The target was a DNA-binding HxlR family transcriptional regulator from Actinomycetes.

Target sequence: MSDERRPGRQVSVNEVLARAGDVREAFDTIANTWSLLILLALRGGTLRYNELKRTVGGVSERRLSQTLKMLERDGVVDRKLVRSIPSHVEYSLTPTGEVVVDSLGELLTTIIGFSPQVAAARRRYDEKQTQAQENPEQSA

Starting binder sequence: SAEDDEFRQSQLLILLVAVYRGDEAGARAALEAMERRLPDDPRVRYHREIYDRNGGSFLEWARRLRARSQQ

Structure prediction before any mutation:
Amino acid sequence: MSDERRPGRQVSVNEVLARAGDVREAFDTIANTWSLLILLALRGGTLRYNELKRTVGGVSERRLSQTLKMLERDGVVDRKLVRSIPSHVEYSLTPTGEVVVDSLGELLTTIIGFSPQVAAARRRYDEKQTQAQENPEQSA
Amino acid sequence: SAEDDEFRQSQLLILLVAVYRGDEAGARAALEAMERRLPDDPRVRYHREIYDRNGGSFLEWARRLRARSQQ
């Protein structure tokens, strides 16, 4: 059966979750705050370790090193030892990483565009929780 | 403070997305938002230095990084 509605169709969330822990693990690695900042910084170009640390700001050496290793392991970031003496290590996006970052950039653009609606929704929710605490029998 | 760290990280994310989109005004606005709330934060001052050293442009900073990477 040929169903022309299927080409280009995104995979359902249930299919993703049922198929592979590898897919879920990669998503968890990519979708954290430090990974997002690192990936977006590298979209501008190749950076040395210390340049990347300063650009992201506020990340510990341990967290940055762990995040970069995870991104390298997933094939999203490339690590290049340019010279051993003096040590010169560069980080860049792989071709896969560029595709991932472009998708993340579009998603983040959408989310940022919705921030007034999110703020309004949070205010409505918080007002309901405050009212429930002041009048607990009415909320039951 | 944790709230200040979260604010700065969110504005940095917005700044970097703006650079990705080619939106200089958006990147500058994110820097200015960080400066209004965290005027003495050295991490925020570093982003101001990047901006100033690149002729008042985060897009020029990104262009120079890309040109450097191709050498």
């Amino acid at each position: 059966m040929s169903d022309e509605r299927r080409p280009g169709r995104q995979v359902s969330v249930n299919e993703v979750l049922a198929r592979a822990g590898d897919v879920r693990e990669a998503f968890d690695t990519i979708a954290n705050t430090w990974s997002l900042l690192i990936l977006l910084a590298l979209r501008g170009g190749t950076l040395r370790y210390n340049e990347l640390k300063r650009t992201v700001g506020g990340v510990s050496e341990r967290r940055l090193s762990q995040t970069l290793k995870m991104l390298e392991r997933d094939g999203v970031v490339d690590r290049k030892l340019v010279r051993s003496i003096p040590s010169h290590v560069e980080y860049s996006l792989t071709p896969t990483g560029e595709v991932v970052v472009d998708s993340l950039g579009e998603l983040l653009t959408t989310i940022i565009g919705f921030s007034p609606q999110v703020a309004a929704a949070r205010r409505r929710y918080d007002e309901k929780q405050t009212q429930a605490q002041e009048n607990p029998e009415q909320s039951a | 403070s944790a709230e200040d760290d979260e604010f700065r990280q969110s504005q940095l994310l917005i700044l970097l997305v703006a650079v990705y989109r080619g939106d200089e005004a958006g990147a500058r606005a994110a820097l200015e938002a960080m400066e209004r709330r965290l005027p003495d934060d050295p991490r925020v001052r570093y982003h101001r230095e990047i901006y100033d050293r690149n002729g008042g442009s985060f897009l020029e900073w990104a262009r120079r990084l890309r040109a450097r990477s191709q050498q």

All structures and binding changes described here were predicted by computation, not observed.

## Step 1: Leu12 to Met

According to the prediction, Leu12 to Met, in the binder's first helix, made it far worse at holding the target. Leucine had rested against the target's Leu37 and Val56, whereas methionine only grazed Leu37 and Thr55. The longer, unbranched side chain perhaps fitted this spot poorly.

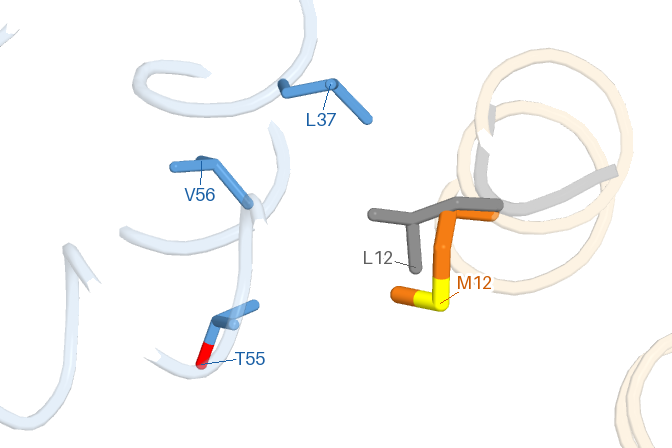
Leu12 to Met beside Leu37, Thr55 and Val56, with the old side chain gray, the new one orange and target residues blue. Dashes in these pictures mark polar contacts in a single prediction; the description keeps to bonds found in a majority of the models.

## Step 2: Tyr20 to Trp

Modelled binding moved upward after Tyr20 to Trp, also in the first helix. Tyrosine had lain against the target's Asp102 and Gly105, hydrogen bonding to the Asp102 backbone and to Glu106. Tryptophan hydrogen bonded to Asp102 and lay across Asp102, Gly105 and Glu106, a surface that may suit its broader ring. Although binder Ser69 lost a hydrogen bond to target Thr46, this variant became the parent sequence.

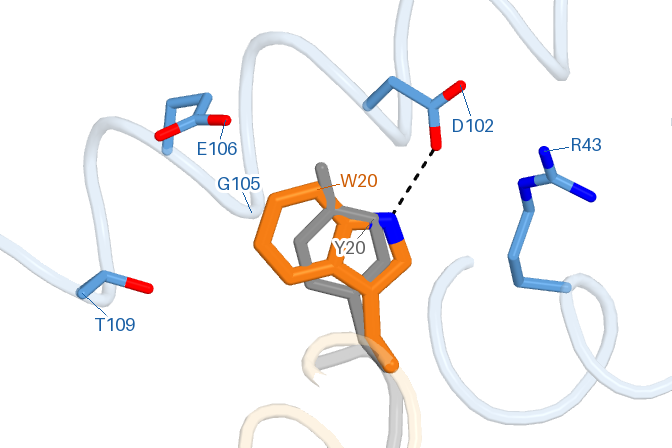
Tyr20 to Trp near the target's Asp102, Gly105 and Glu106.

## Step 3: Leu16 to Gly

Predicted binding was greatly diminished by Leu16 to Gly. This first-helix leucine had nestled against the target's Leu37, Leu40 and Ala41, while glycine hardly reached Leu40. Binder Arg8 also lost its hold on target Val56 and Gly57. Removing the side chain probably left a hydrophobic patch uncovered, and glycine can destabilize helices.

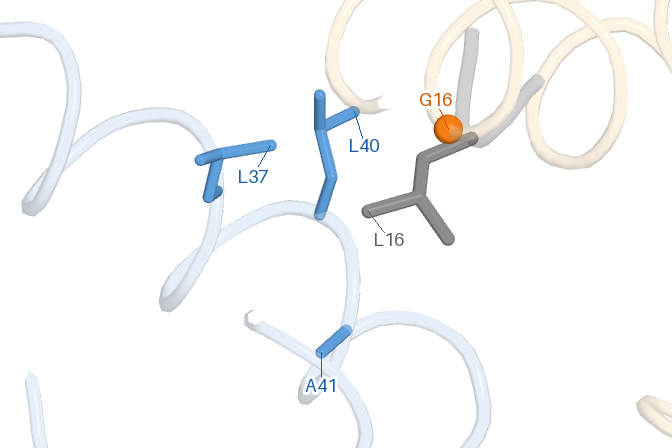
Leu16 to Gly near the target's Leu37, Leu40 and Ala41.

## Step 4: Ala62 to Phe

The computed effect of Ala62 to Phe, in the fourth helix, was favorable. Alanine had merely brushed the target's Gly44, but phenylalanine reached Ala41, Arg43 and Gly44, while binder Leu16 gave up its contact with Ala41. The ring likely filled open space beside the target's small residues. This substitution joined the parent sequence.

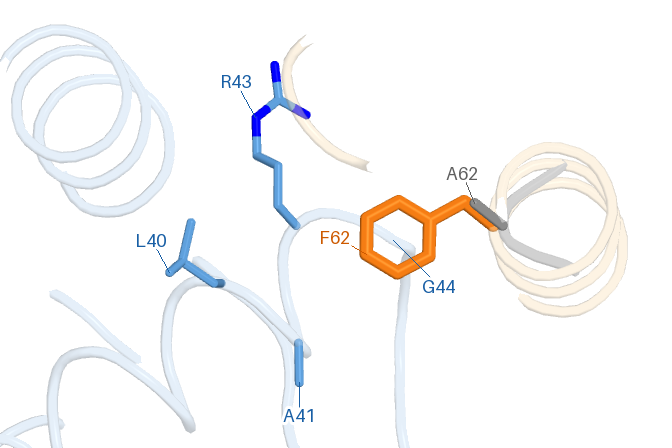
Ala62 to Phe near the target's Ala41, Arg43 and Gly44.

## Step 5: Met34 to Leu

In the Met34 to Leu variant, predicted binding was about as strong as in the parent sequence. Neither side chain at this second-helix position made lasting contact with the target. Binder Arg8 lost some contact with target Val56 and Gly57, at no evident cost. Methionine was retained.

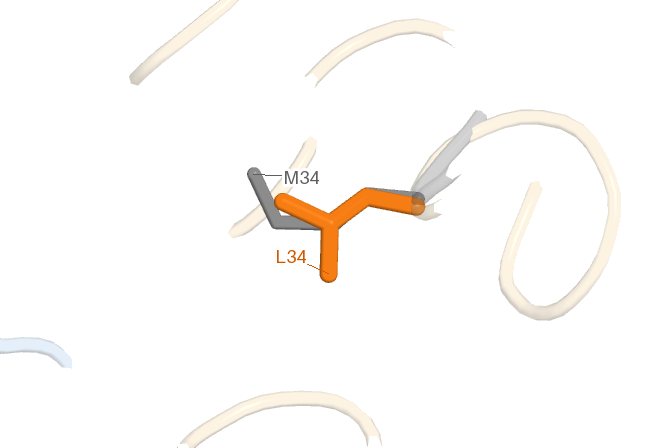
Met34 to Leu, with no target residue close enough to be drawn.

## Step 6: Leu16 to Asp

Leu16 to Asp came out far behind the parent sequence in the prediction. Leucine had sat against the target's Leu37 and Leu40, but the aspartate variant could not be placed reliably, so its contacts were unknown. Burying a charge against these leucines would plausibly be costly.

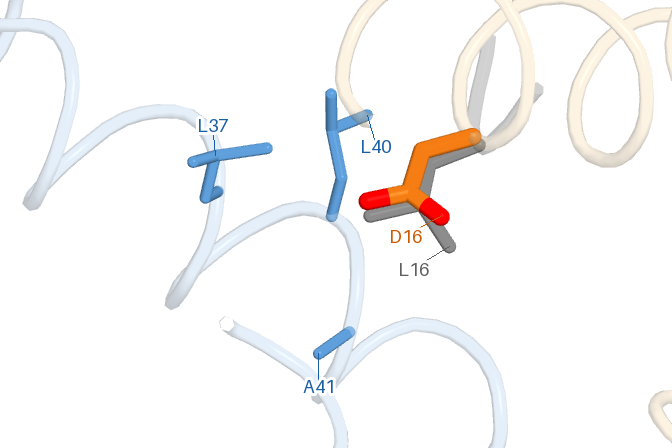
Leu16 to Asp with the target's Leu37, Leu40 and Ala41.

## Step 7: Leu12 to Ala

According to the prediction, Leu12 to Ala left the binder about as good at holding the target, and it was not adopted. Leucine's contacts with target Leu37 and Val56 dwindled to a light touch on Leu37. Other changes may have compensated, including a new salt bridge from binder Glu49 to target Arg54. Leucine thus seemed dispensable, suggesting that methionine had suffered from poor fit more than from lost contacts.

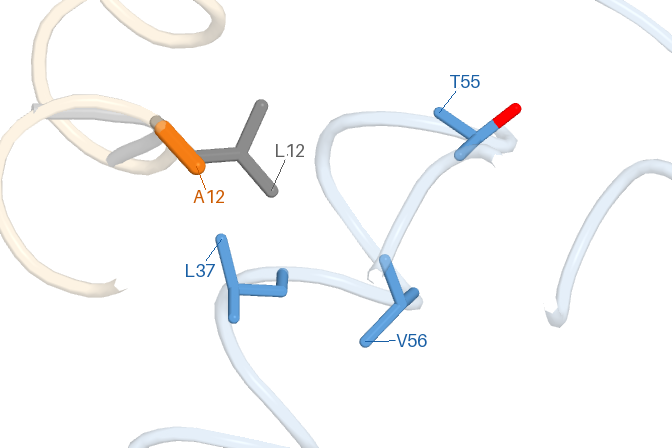
Leu12 to Ala near the target's Leu37, Thr55 and Val56.

## Step 8: Leu13 to Ala

Modelled binding moved downward after Leu13 to Ala. This first-helix leucine had bridged the target's Leu37 and Leu108, whereas alanine only skimmed Leu37 and Leu40. Nearby binder residues gained some contacts and lost others, apparently without replacing that hydrophobic reach.

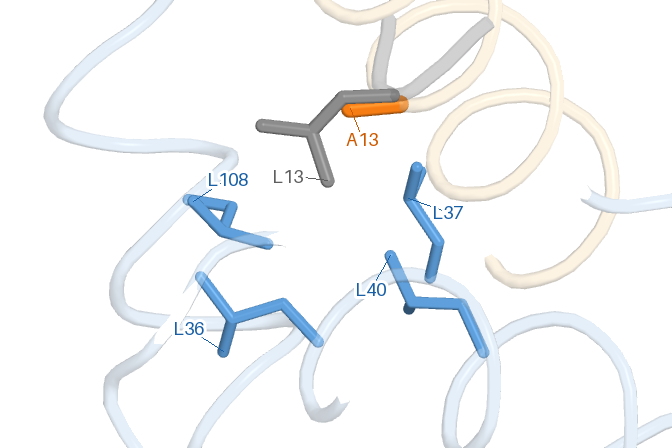
Leu13 to Ala near the target's Leu37, Leu40 and Leu108.

## Step 9: Tyr46 to Ala

Predicted binding was sharply diminished by Tyr46 to Ala, in the third helix. Tyrosine had leaned on the target's Arg54 and Thr55, while alanine scarcely met Arg54. An aromatic ring can lie flat along an arginine side chain, and losing such coverage probably explained the drop.

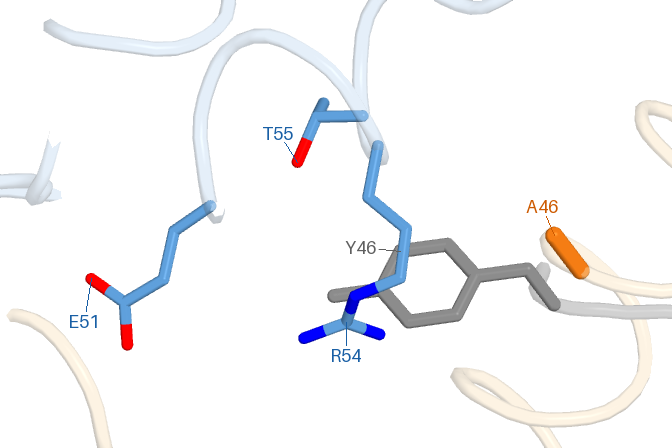
Tyr46 to Ala near the target's Arg54 and Thr55.

## Step 10: Ser69 to Ala

The computed effect of Ser69 to Ala, in the fourth helix, was detrimental. Serine had hydrogen bonded to the backbone of Thr46 in a target loop, and alanine, lacking a hydroxyl, kept only faint contact. That bond probably mattered, though binder Phe62 also slipped off target Ala41.

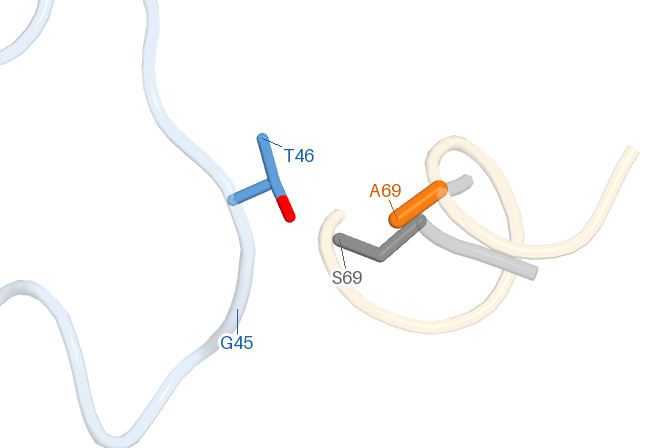
Ser69 to Ala near the target's Gly45 and Thr46.

## Step 11: Arg8 to Tyr

In the Arg8 to Tyr variant, predicted binding was stronger than in the parent sequence. This first-helix arginine had hydrogen bonded to the backbone of target Val56 and Gly57 and rested on Gly57. Tyrosine kept the Val56 bond and lay against both residues. Its rigid ring may have covered them better than flexible arginine, and it was carried forward.

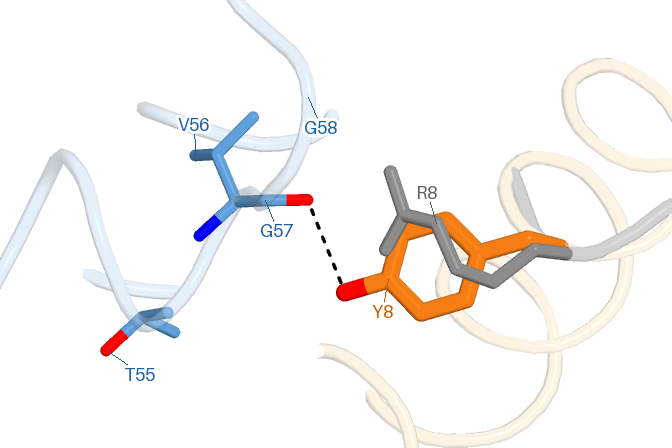
Arg8 to Tyr near the target's Val56 and Gly57.

## Step 12: Arg68 to Asn

Arg68 to Asn fell behind the parent sequence in the prediction. From the fourth helix, arginine had formed a salt bridge with target Glu51 and a hydrogen bond to the Thr46 backbone. Asparagine made no persistent contact, presumably because it was too short and carried no charge.

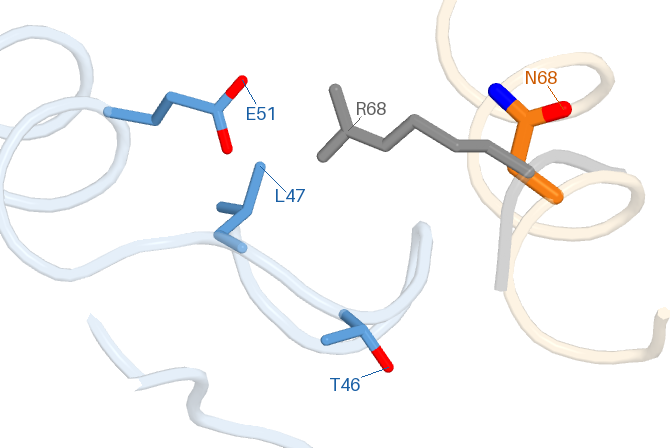
Arg68 to Asn near the target's Thr46 and Glu51.

## Step 13: Leu16 to Ala

According to the prediction, Leu16 to Ala made the binder far worse at holding the target. Alanine kept leucine's contact with target Leu40 but lost Leu37, and binder Gln9, Val17 and Trp61 also shed contacts. Because alanine favors helices, this pointed to missing hydrophobic bulk as a problem it shared with glycine.

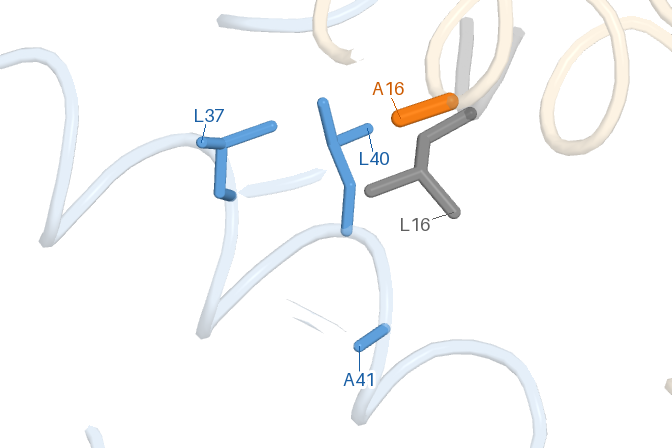
Leu16 to Ala near the target's Leu37, Leu40 and Ala41.

## Step 14: Trp20 to Tyr

Modelled binding moved downward after Trp20 to Tyr, which restored the original residue. Both rings covered the target's Asp102, Gly105 and Glu106. Tyrosine exchanged tryptophan's hydrogen bond to Asp102 for bonds to that residue's backbone and to Glu106, and binder Val17 lost touch with target Leu40. The contacts did not clearly explain the decline, but the result agreed with step 2.

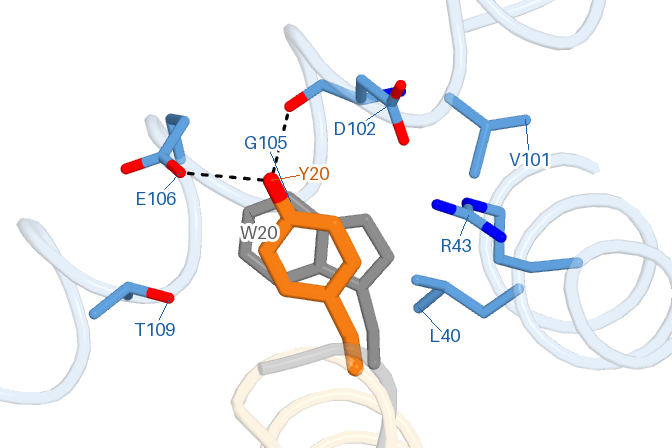
Trp20 to Tyr near the target's Asp102, Gly105 and Glu106.

## Step 15: Leu65 to Met

Predicted binding was essentially unaffected by Leu65 to Met, in the fourth helix. Methionine preserved leucine's contacts with target Gly44 and Leu47 and added Gly45. Either hydrophobic side chain seemed adequate here, and leucine stayed.

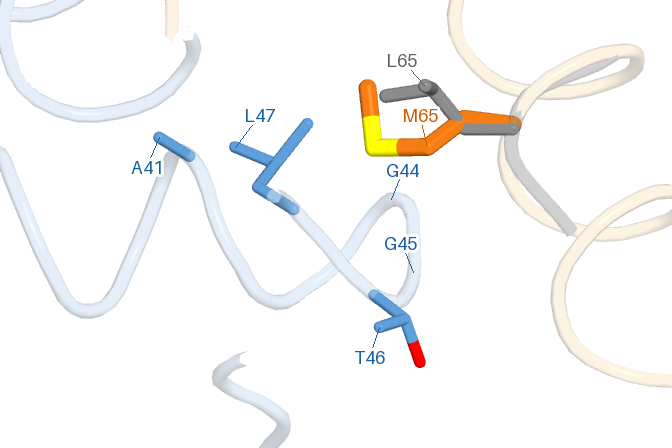
Leu65 to Met near the target's Gly44, Gly45 and Leu47.

## Step 16: Leu16 to Phe

The computed effect of Leu16 to Phe was neutral, and leucine was kept. Phenylalanine maintained the contacts with target Leu37 and Leu40 and extended to Ala41 and Thr55. However, binder Val17 lost target Leu40 and binder Phe62 lost Ala41, so the larger ring may mostly have redistributed the packing.

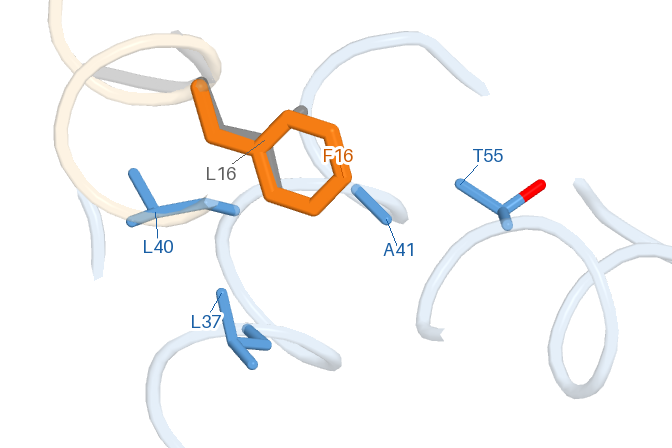
Leu16 to Phe near the target's Leu37, Leu40, Ala41 and Thr55.

## What the predictions favored

The best design carried Arg8 to Tyr, Tyr20 to Trp and Ala62 to Phe. It was predicted to bind far better than the starting binder, with a confidently modelled interface.

Final binder sequence: SAEDDEFYQSQLLILLVAVWRGDEAGARAALEAMERRLPDDPRVRYHREIYDRNGGSFLEWFRRLRARSQQ

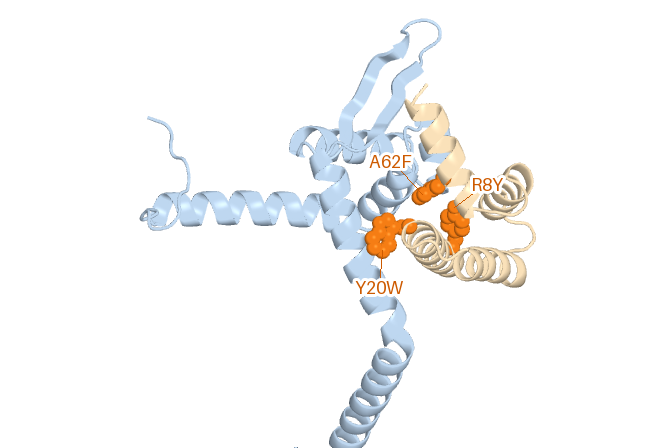
The final complex, with the target pale blue, the binder pale orange and the substituted side chains as orange spheres.

The predictions favored large hydrophobic side chains against the target's Leu37, Leu40 and Leu108: leucine or phenylalanine at binder position 16, and leucine at 13. Binder Ile14 and Val17 extended this patch to target Ile112 but were never varied.

Around that core, aromatic binder residues were preferred: Tyr8 on target Val56 and Gly57, Trp20 across Asp102, Gly105 and Glu106, Tyr46 against Arg54 and Thr55, and Phe62 over Ala41, Arg43 and Gly44. The polar anchors worth keeping were binder Arg68, paired with target Glu51, and binder Ser69, bonded to the Thr46 backbone.

Binder position 12 tolerated alanine, 34 leucine and 65 methionine. The predictions argued most strongly against glycine, alanine or aspartate at binder position 16, methionine at 12 and alanine at 46, and also against shrinking Leu13 or removing either polar anchor.